# Interface edits in a minibinder against a DUF1971 protein

The target was a DUF1971 domain-containing protein from Alteraurantiacibacter.

Target sequence: MSDEFGTSQVPENLQALREIGPFNADTIPRGLLAEHRLKPGRWARLCLSEGELDFVWDDGSNTSEHLVAPAVIMVPPERPHHLELMGDISVTITFMAEPETTTD

Starting minibinder sequence: MSESERREQQARNEAHAEYKRSRAEVNAKYNRLIGEAARSKGGLSGAAAVRLLKRKKRAGLYQAKGNLQWNLDVSR

Modelled complex:
């Protein structure tokens, strides 16, 4: 028994729906810098290719992760969060969802 | 025409309306600045100013589209 996936928090069957970016500090959607959450069932892959930022959870845990490029973080649905920028960055965002288990 | 489909359509309509407003604002701002730069200077300094402003216009349009795409996947 082992929990050795580097992305163990991320479902392996996510499908990419759309990719947006790359963004720099001047072009990044402003909603990312304020408390926000993804819709139910919606994940995002945030790829930081230049710079550094803090990913902050706004759920009262006072939890954050400091990301230094190159870095990837998976954003789960519904959990409030925001980004804090310390300088310029390059970020690409891929919105993803699990394939639906079909019921006719 | 379920209520769920109507609510989703309304949210998409609102996101697109915001995009149209942002796009119009960016276009109006930079088209004016580009016109002013083109009229006020000739030579290399005028051409450089127009190129910079066109790049800024493209960046603004890019952000407006990113905001639309972001708004389609977030809940508020």
């Amino acid at each position: 028994m082992s929990d050795e996936f580097g992305t163990s928090q991320v479902p392996e069957n996510l499908q990419a729906l759309r990719e947006i970016g790359p963004f720099n500090a001047d072009t990044i959607p402003r909603g990312l810098l304020a408390e926000h959450r993804l819709k139910p069932g919606r994940w995002a892959r945030l790829c930081l290719s230049e710079g550094e930022l803090d990913f902050v959870w706004d759920d009262g845990s006072n939890t954050s992760e400091h990301l230094v490029a190159p870095a990837v973080i998976m954003v789960p649905p519904e959990r409030p969060h925001h980004l804090e920028l310390m300088g310029d960055i390059s970020v690409t965002i891929t919105f993803m969802a699990e394939p639906e288990t079909t019921t006719d | 025409m379920s209520e769920s489909e109507r609510r989703e359509q309304q949210a998409r309509n609102e996101a697109h309306a915001e995009y149209k407003r942002s796009r119009a604002e960016v276009n109006a701002k930079y088209n004016r600045l580009i016109g002013e730069a083109a009229r006020s200077k000739g030579g290399l300094s005028g051409a450089a100013a127009v190129r910079l402003l066109k790049r800024k216009k493209r960046a603004g349009l890019y952000q407006a589209k990113g905001n639309l795409q972001w708004n389609l996947d977030v809940s508020r």

All structures and binding outcomes described here were computed, and none was measured.

## The binder's second helix and the target's T27–L32 stretch

The first variant was Q63H/V74R. Binder Q63, in the second helix, lay against target T27 and hydrogen-bonded to the backbone of D26 and I28, while V74, in the binder's tail, only grazed target H36 through K39. The pair yielded a binder predicted to grip less firmly than the starting design, which remained the incumbent, the best design so far. The variant could not be placed reliably on the target, and neither edit could be blamed alone.

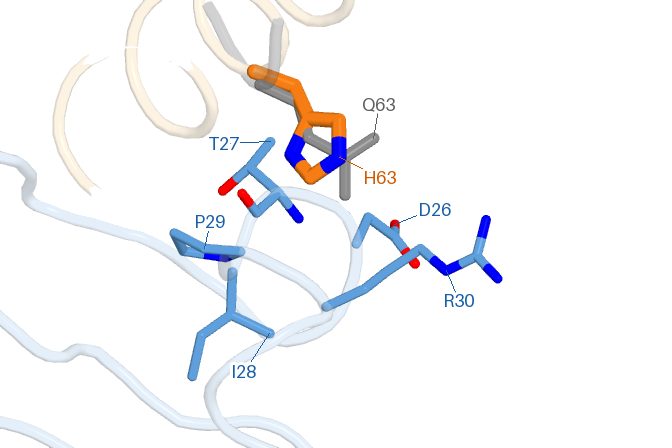
Q63H laid onto the earlier design's pose near target D26 through R30, with the old side chain gray, the new one orange and target residues blue. Throughout, dashed lines are the polar contacts of just the one model drawn; some don't hold up in repeat predictions, and the text doesn't count them.

W70L replaced a binder tryptophan that rested on target P29, G31, L32, H36 and F95. For this variant, the predicted strength of binding grew greatly, and it became the incumbent. L70 kept G31, L32 and F95 but gave up P29 and H36, and binder S75 stopped leaning on target K39. The shorter reach did not itself explain the gain, but leucine may have fitted this largely nonpolar patch more comfortably than a broad, rigid indole.

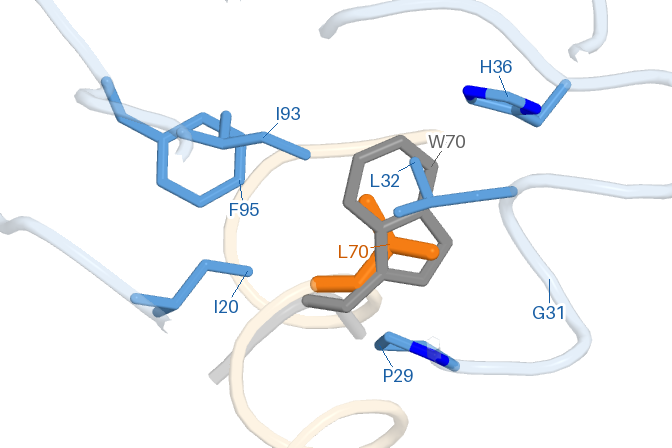
W70L beside target P29, G31, L32, H36 and F95.

Q63E changed a glutamine that, in the new incumbent, touched target T27 and I28 and hydrogen-bonded to the I28 backbone. The edit was predicted to be strongly affinity-lowering and was dropped. E63 shifted to target P29 and the R30 backbone, while binder N67 lost its own hydrogen bond to that backbone. Glutamate has nearly the shape of glutamine but cannot donate a hydrogen bond when charged, which may have driven it toward a new partner at its neighbour's expense.

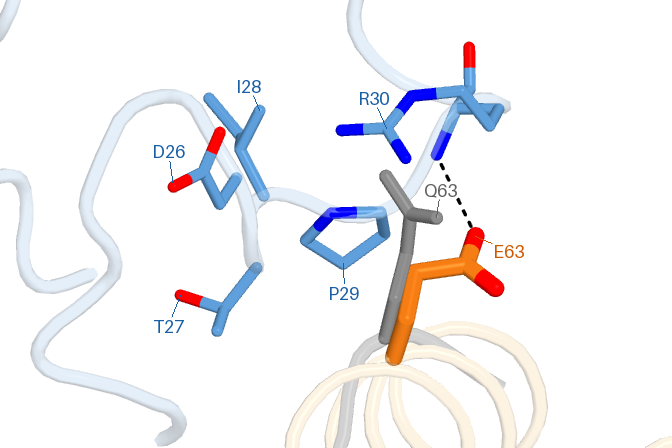
Q63E with target T27, I28, P29 and R30.

## The two helices and the tail

E8M replaced a glutamate in the binder's first helix that formed a salt bridge with target K39. The variant's computed affinity stayed about level with the incumbent's, and E8 was retained. M8 made no lasting contact with the target. The salt bridge therefore seemed to contribute little, as is common where water competes for both charges.

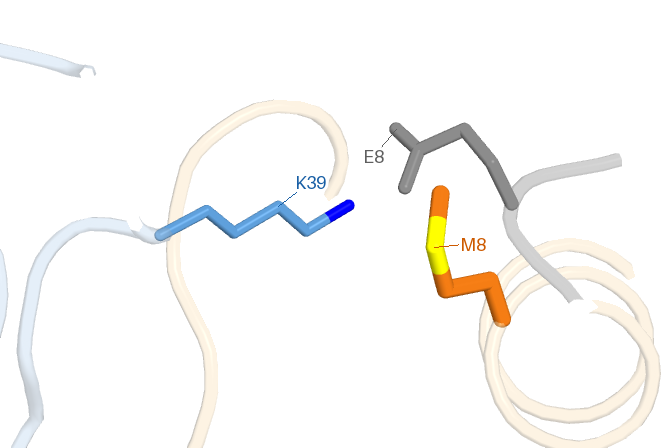
E8M and target K39.

Q63T put a short, branched side chain in place of the glutamine that touched target T27 and I28 and bonded to the I28 backbone. The resulting binder was expected to hold the target less firmly than the incumbent. T63 lay against T27 and bonded to its backbone, but no longer reached I28. Together with Q63E, this suggested that the position needed both the length of glutamine and its neutral amide.

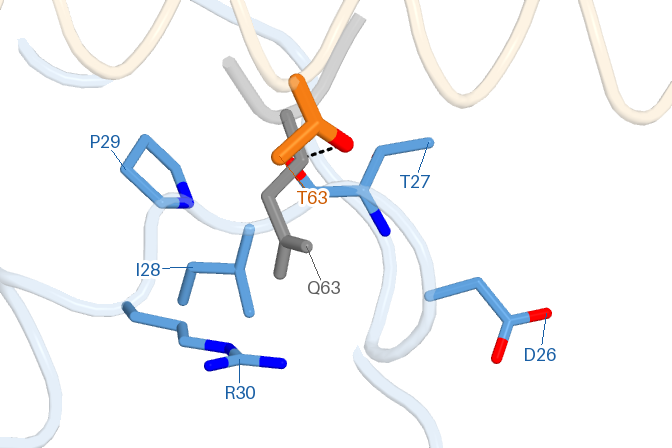
Q63T alongside target D26 through R30.

L72I/V74Y altered binder L72, which touched target R18 and bonded through its own backbone to K39, and binder V74, which rested on target R37. For this variant, modelled binding strength shrank, and neither edit was kept. I72 preserved the leucine's contacts, and Y74 spread across target L32, H36, R37, L38 and F95, but binder L70 lost its contact with F95. The tyrosine may have competed with L70 for that surface, although the two edits were not tested separately.

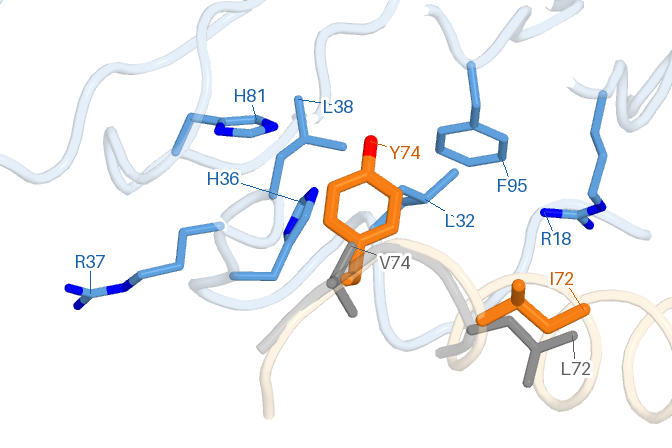
L72I/V74Y among target R18, L32, H36, R37, L38 and F95.

S75L changed a tail serine whose backbone hydrogen-bonded to the backbone of target R37. The prediction classed it as sharply affinity-lowering, so serine stayed. No dependable bound arrangement emerged. Leucine could in principle have made the same backbone bond, so the contacts left the loss unexplained.

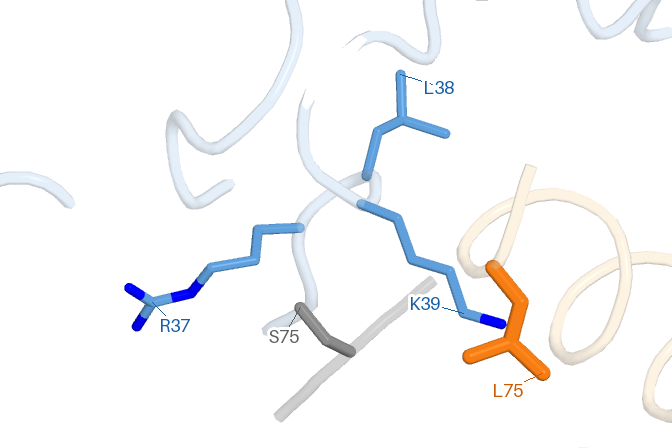
S75L superimposed on the earlier design's pose, with target R37, L38 and K39.

## Around the target's P29–G31 backbone

N67V replaced a second-helix asparagine that sat against target P29 and hydrogen-bonded to the backbone of R30 and G31. Predicted affinity sank far below the incumbent's. V67 still touched P29, but both hydrogen bonds were gone. Target R30 and G31 began a short helix, a place where backbone NH groups often lack partners, and valine probably failed because it offered them no acceptor.

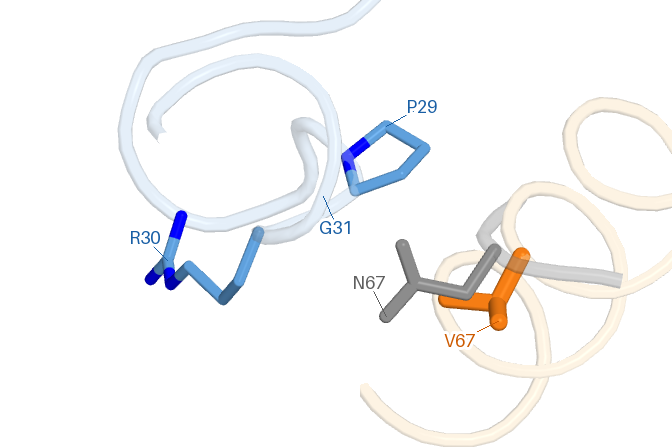
N67V facing target P29, R30 and G31.

N67I exchanged the same asparagine, with its contacts to target P29 through G31, for a somewhat larger hydrocarbon. It yielded a binder modelled to grip far less firmly than the incumbent. Its placement on the target was too uncertain for contacts to be read. Like valine, isoleucine has no side-chain hydrogen-bonding group, so the same explanation was plausible.

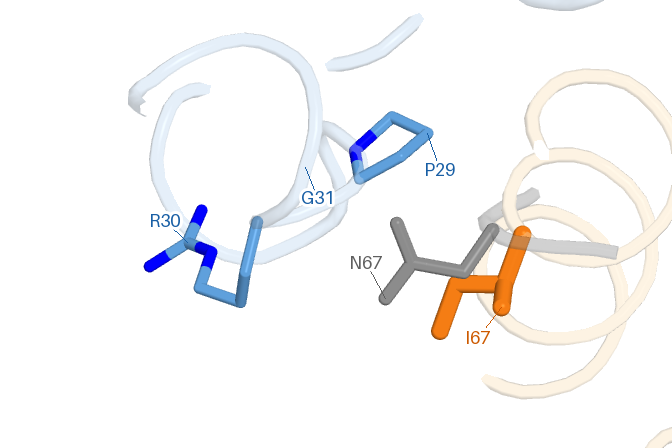
N67I near target P29, R30 and G31.

E5D shortened an acidic residue in the binder's first helix that had no persistent contact with the target. The predicted strength of binding was essentially unchanged, and the edit was not carried forward. D5 found no steady partner either, consistent with a position outside the working interface.

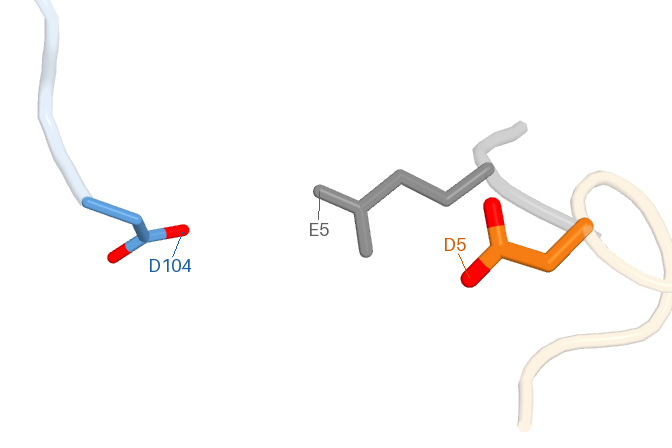
E5D shown with target D104.

N67Q lengthened by one methylene the binder side chain that touched target P29 and bonded to the R30 and G31 backbone. This variant was predicted to be affinity-enhancing and became the incumbent, now carrying W70L/N67Q. Q67 had the same partners as N67, so the contacts alone did not account for the gain. The longer arm may have presented the amide at a better angle, and glutamine also tends to suit a helix better than asparagine.

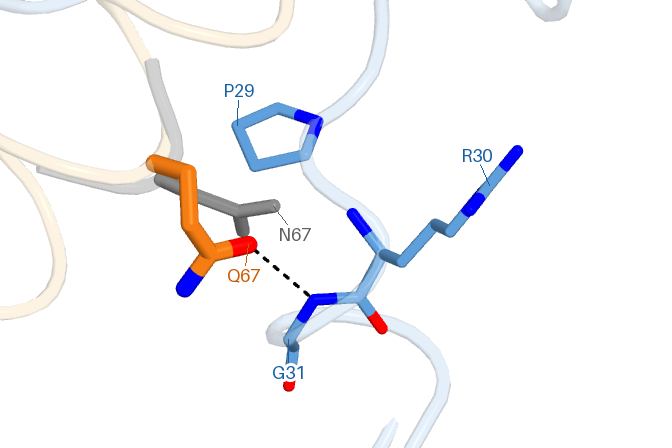
N67Q beside target P29, R30 and G31.

Q67M/V74F replaced that glutamine, with its hold on target P29 through G31, along with the tail valine lying on target R37. Computed affinity fell far below the incumbent's. M67 touched target P29 and G31 without hydrogen bonds, and F74 lay on target H36. Nearby, binder L70 traded target G31 for I20 and P29, while target R18 gained a bond to the backbone of binder Q69 and lost contact with binder L72. Loss of the amide was a likely contributor, given the earlier results at position 67, but its share could not be separated from that of V74F.

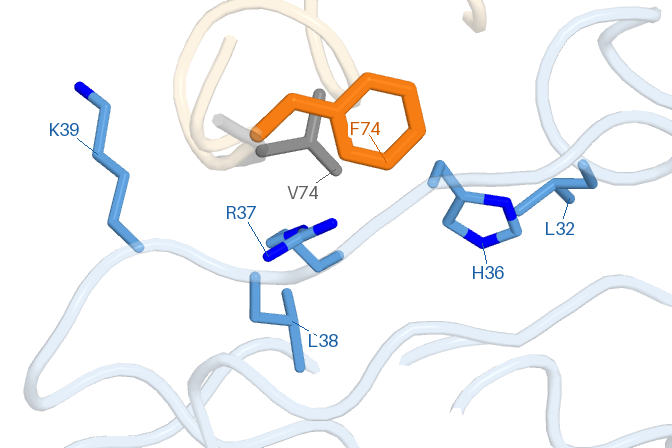
The V74F edit with target L32, H36, R37, L38 and K39.

## The target's F95 patch and its polar borders

L70I moved the branch point of the binder leucine that nestled against target G31, L32 and F95. The resulting binder was predicted to grip less firmly, and leucine was retained. I70 kept L32 and F95, left G31, and reached target I20 and P29. Binder E8 also gained a salt bridge to target K39, and the backbone of binder Q69 bonded to target R18. These additions did not compensate, suggesting that shape mattered more than breadth of contact at position 70.

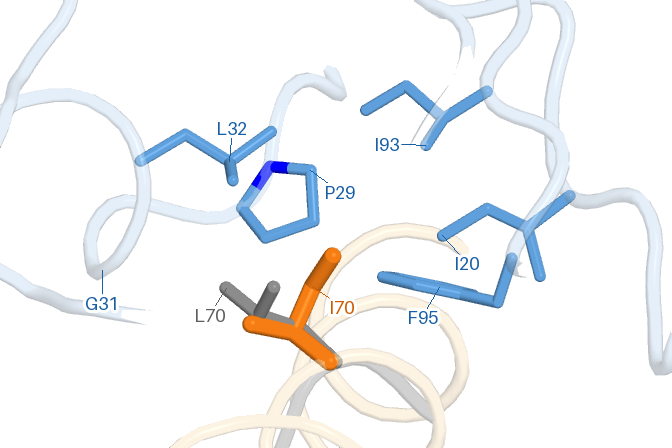
L70I among target I20, P29, G31, L32 and F95.

Q67Y put an aromatic ring where the binder's glutamine met target P29 and the backbone of R30 and G31. For this variant, predicted binding strength shrank greatly, and no trustworthy placement was obtained. Tyrosine can form hydrogen bonds, but its hydroxyl sits at the far end of a rigid ring and probably could not stand in for the amide.

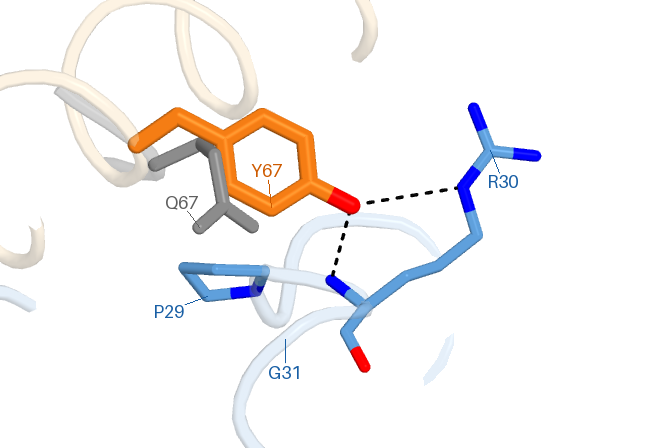
Q67Y near target P29, R30 and G31.

A47R/D73Q changed two residues of the binder's second helix. A47 had no steady target contact, whereas D73 formed salt bridges with target R18 and R42, touched F95 and shared a backbone-to-backbone hydrogen bond with K39. The pair was computed to be affinity-enhancing, and both edits joined the incumbent.

R47 still had no regular partner. Q73 kept the K39 and F95 contacts and exchanged the salt bridges for a hydrogen bond to R42. Target R18 gained a hydrogen bond with binder Q69 and lost contact with binder L72. A neutral amide may have been cheaper to strip of water beside F95 than a carboxylate, but an indirect effect of R47 could not be excluded.

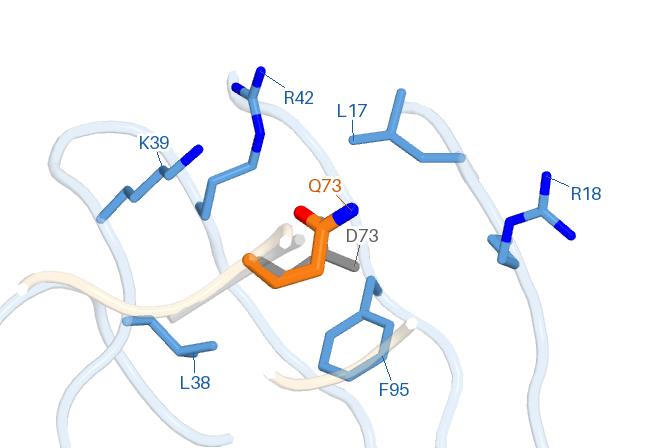
The D73Q edit with target R18, K39, R42 and F95.

Q67R brought a long, positive side chain to the position that rested on target P29 and bonded to the R30 and G31 backbone. Expected affinity dropped far below that of the new incumbent. R67 only brushed P29, and packing was lost between binder Q63 and target I28 and between binder S75 and target R37. Arginine's side chain donates hydrogen bonds rather than accepting them, so this again pointed to a need for a well-placed acceptor.

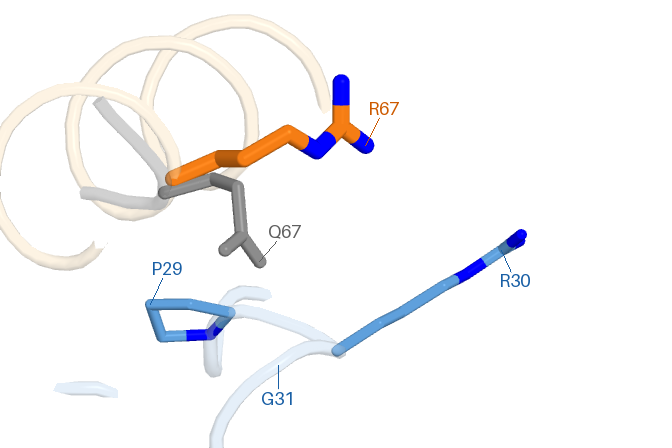
Q67R facing target P29, R30 and G31.

## The target's G21–F23 and H36–P40 loops

G66W replaced a glycine in the binder's second helix that made only glancing contact with target I20, F23 and P29. The edit gave a binder predicted to hold on far less firmly than the incumbent. W66 lay across target P29, G31, L32 and H36, while binder Y62 lost its bonds to the target's G21 and P22 backbone and its contact with F23. Glycine probably allowed a close approach of the helix that the indole obstructed.

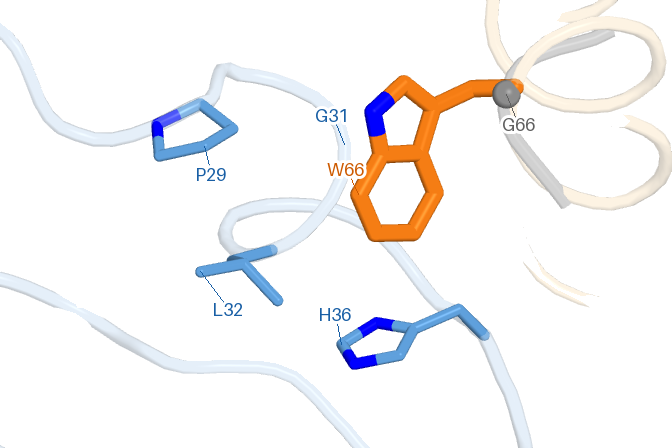
G66W with the old binder laid onto the new pose, near target P29, G31, L32 and H36.

Y62L removed the binder tyrosine that hydrogen-bonded to the backbone of target G21 and P22 and pressed against G21, F23 and T27. Modelled binding strength persisted at about the same level, and the incumbent stood. L62 touched only T27, and binder Q63 no longer packed against target I28. The tyrosine's contacts thus seemed dispensable, which also suggested that their loss was not the whole explanation for G66W.

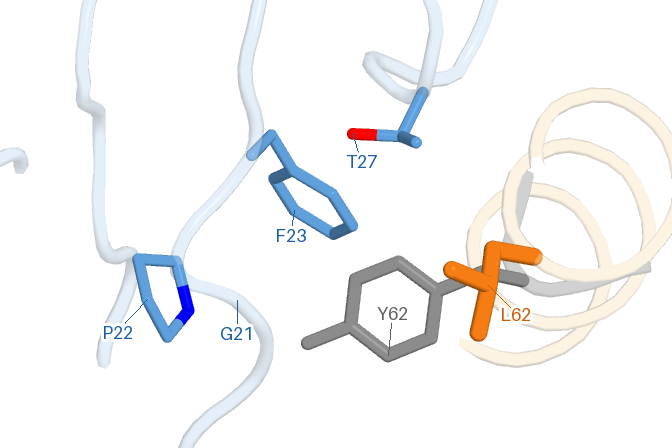
Y62L beside target G21, P22, F23 and T27.

S75Y enlarged the tail serine, which now both leaned on target R37 and paired with its backbone. The variant was predicted to be affinity-preserving and was not adopted. Y75 kept those contacts and added target K39 and P40. Binder V74 gained target L38, while binder Q63 lost its packing against target I28. Gains and losses may have cancelled, but the contacts did not reveal why tyrosine was tolerated when leucine, in an earlier incumbent, was not.

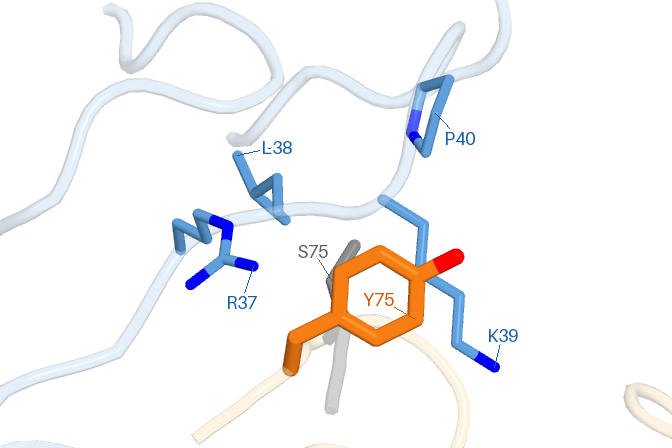
S75Y alongside target R37, L38, K39 and P40.

## The interface as a whole

The best design carried A47R/N67Q/W70L/D73Q. It was predicted to bind far more strongly than the starting design, and its interface was modelled with confidence.

Final minibinder sequence: MSESERREQQARNEAHAEYKRSRAEVNAKYNRLIGEAARSKGGLSGRAAVRLLKRKKRAGLYQAKGQLQLNLQVSR

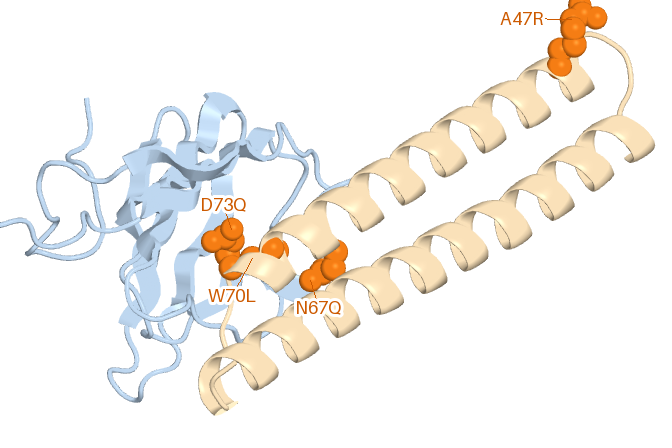
The whole final complex, with the target pale blue, the binder pale orange and the side chains that differ from the start as orange spheres.

The predictions favored an interface carried by the end of the binder's second helix. Glutamine was preferred at binder position 63, reaching the backbone of target I28, and at 67, reaching the backbone of target R30 and G31. At binder position 70, leucine suited target G31, L32 and F95 better than tryptophan or isoleucine. Glutamine at 73, beside target R42 and F95, was favored too, although only in company with A47R. The backbone of binder residues 72, 73 and 75 ran along target K39 and R37, whereas binder E5, E8 and Y62 each tolerated the replacement tried.

The predictions disfavored nonpolar, aromatic or positive side chains at binder position 67, glutamate or threonine at 63, tryptophan at 66 and leucine at 75. Larger residues at 74 appeared only in variants predicted to be weaker, though always with a second edit. Overall, the predictions favored neutral amides long enough to reach the target's exposed backbone and a modest, well-shaped nonpolar side chain on its F95 patch, over bulk that merely touched more of the surface.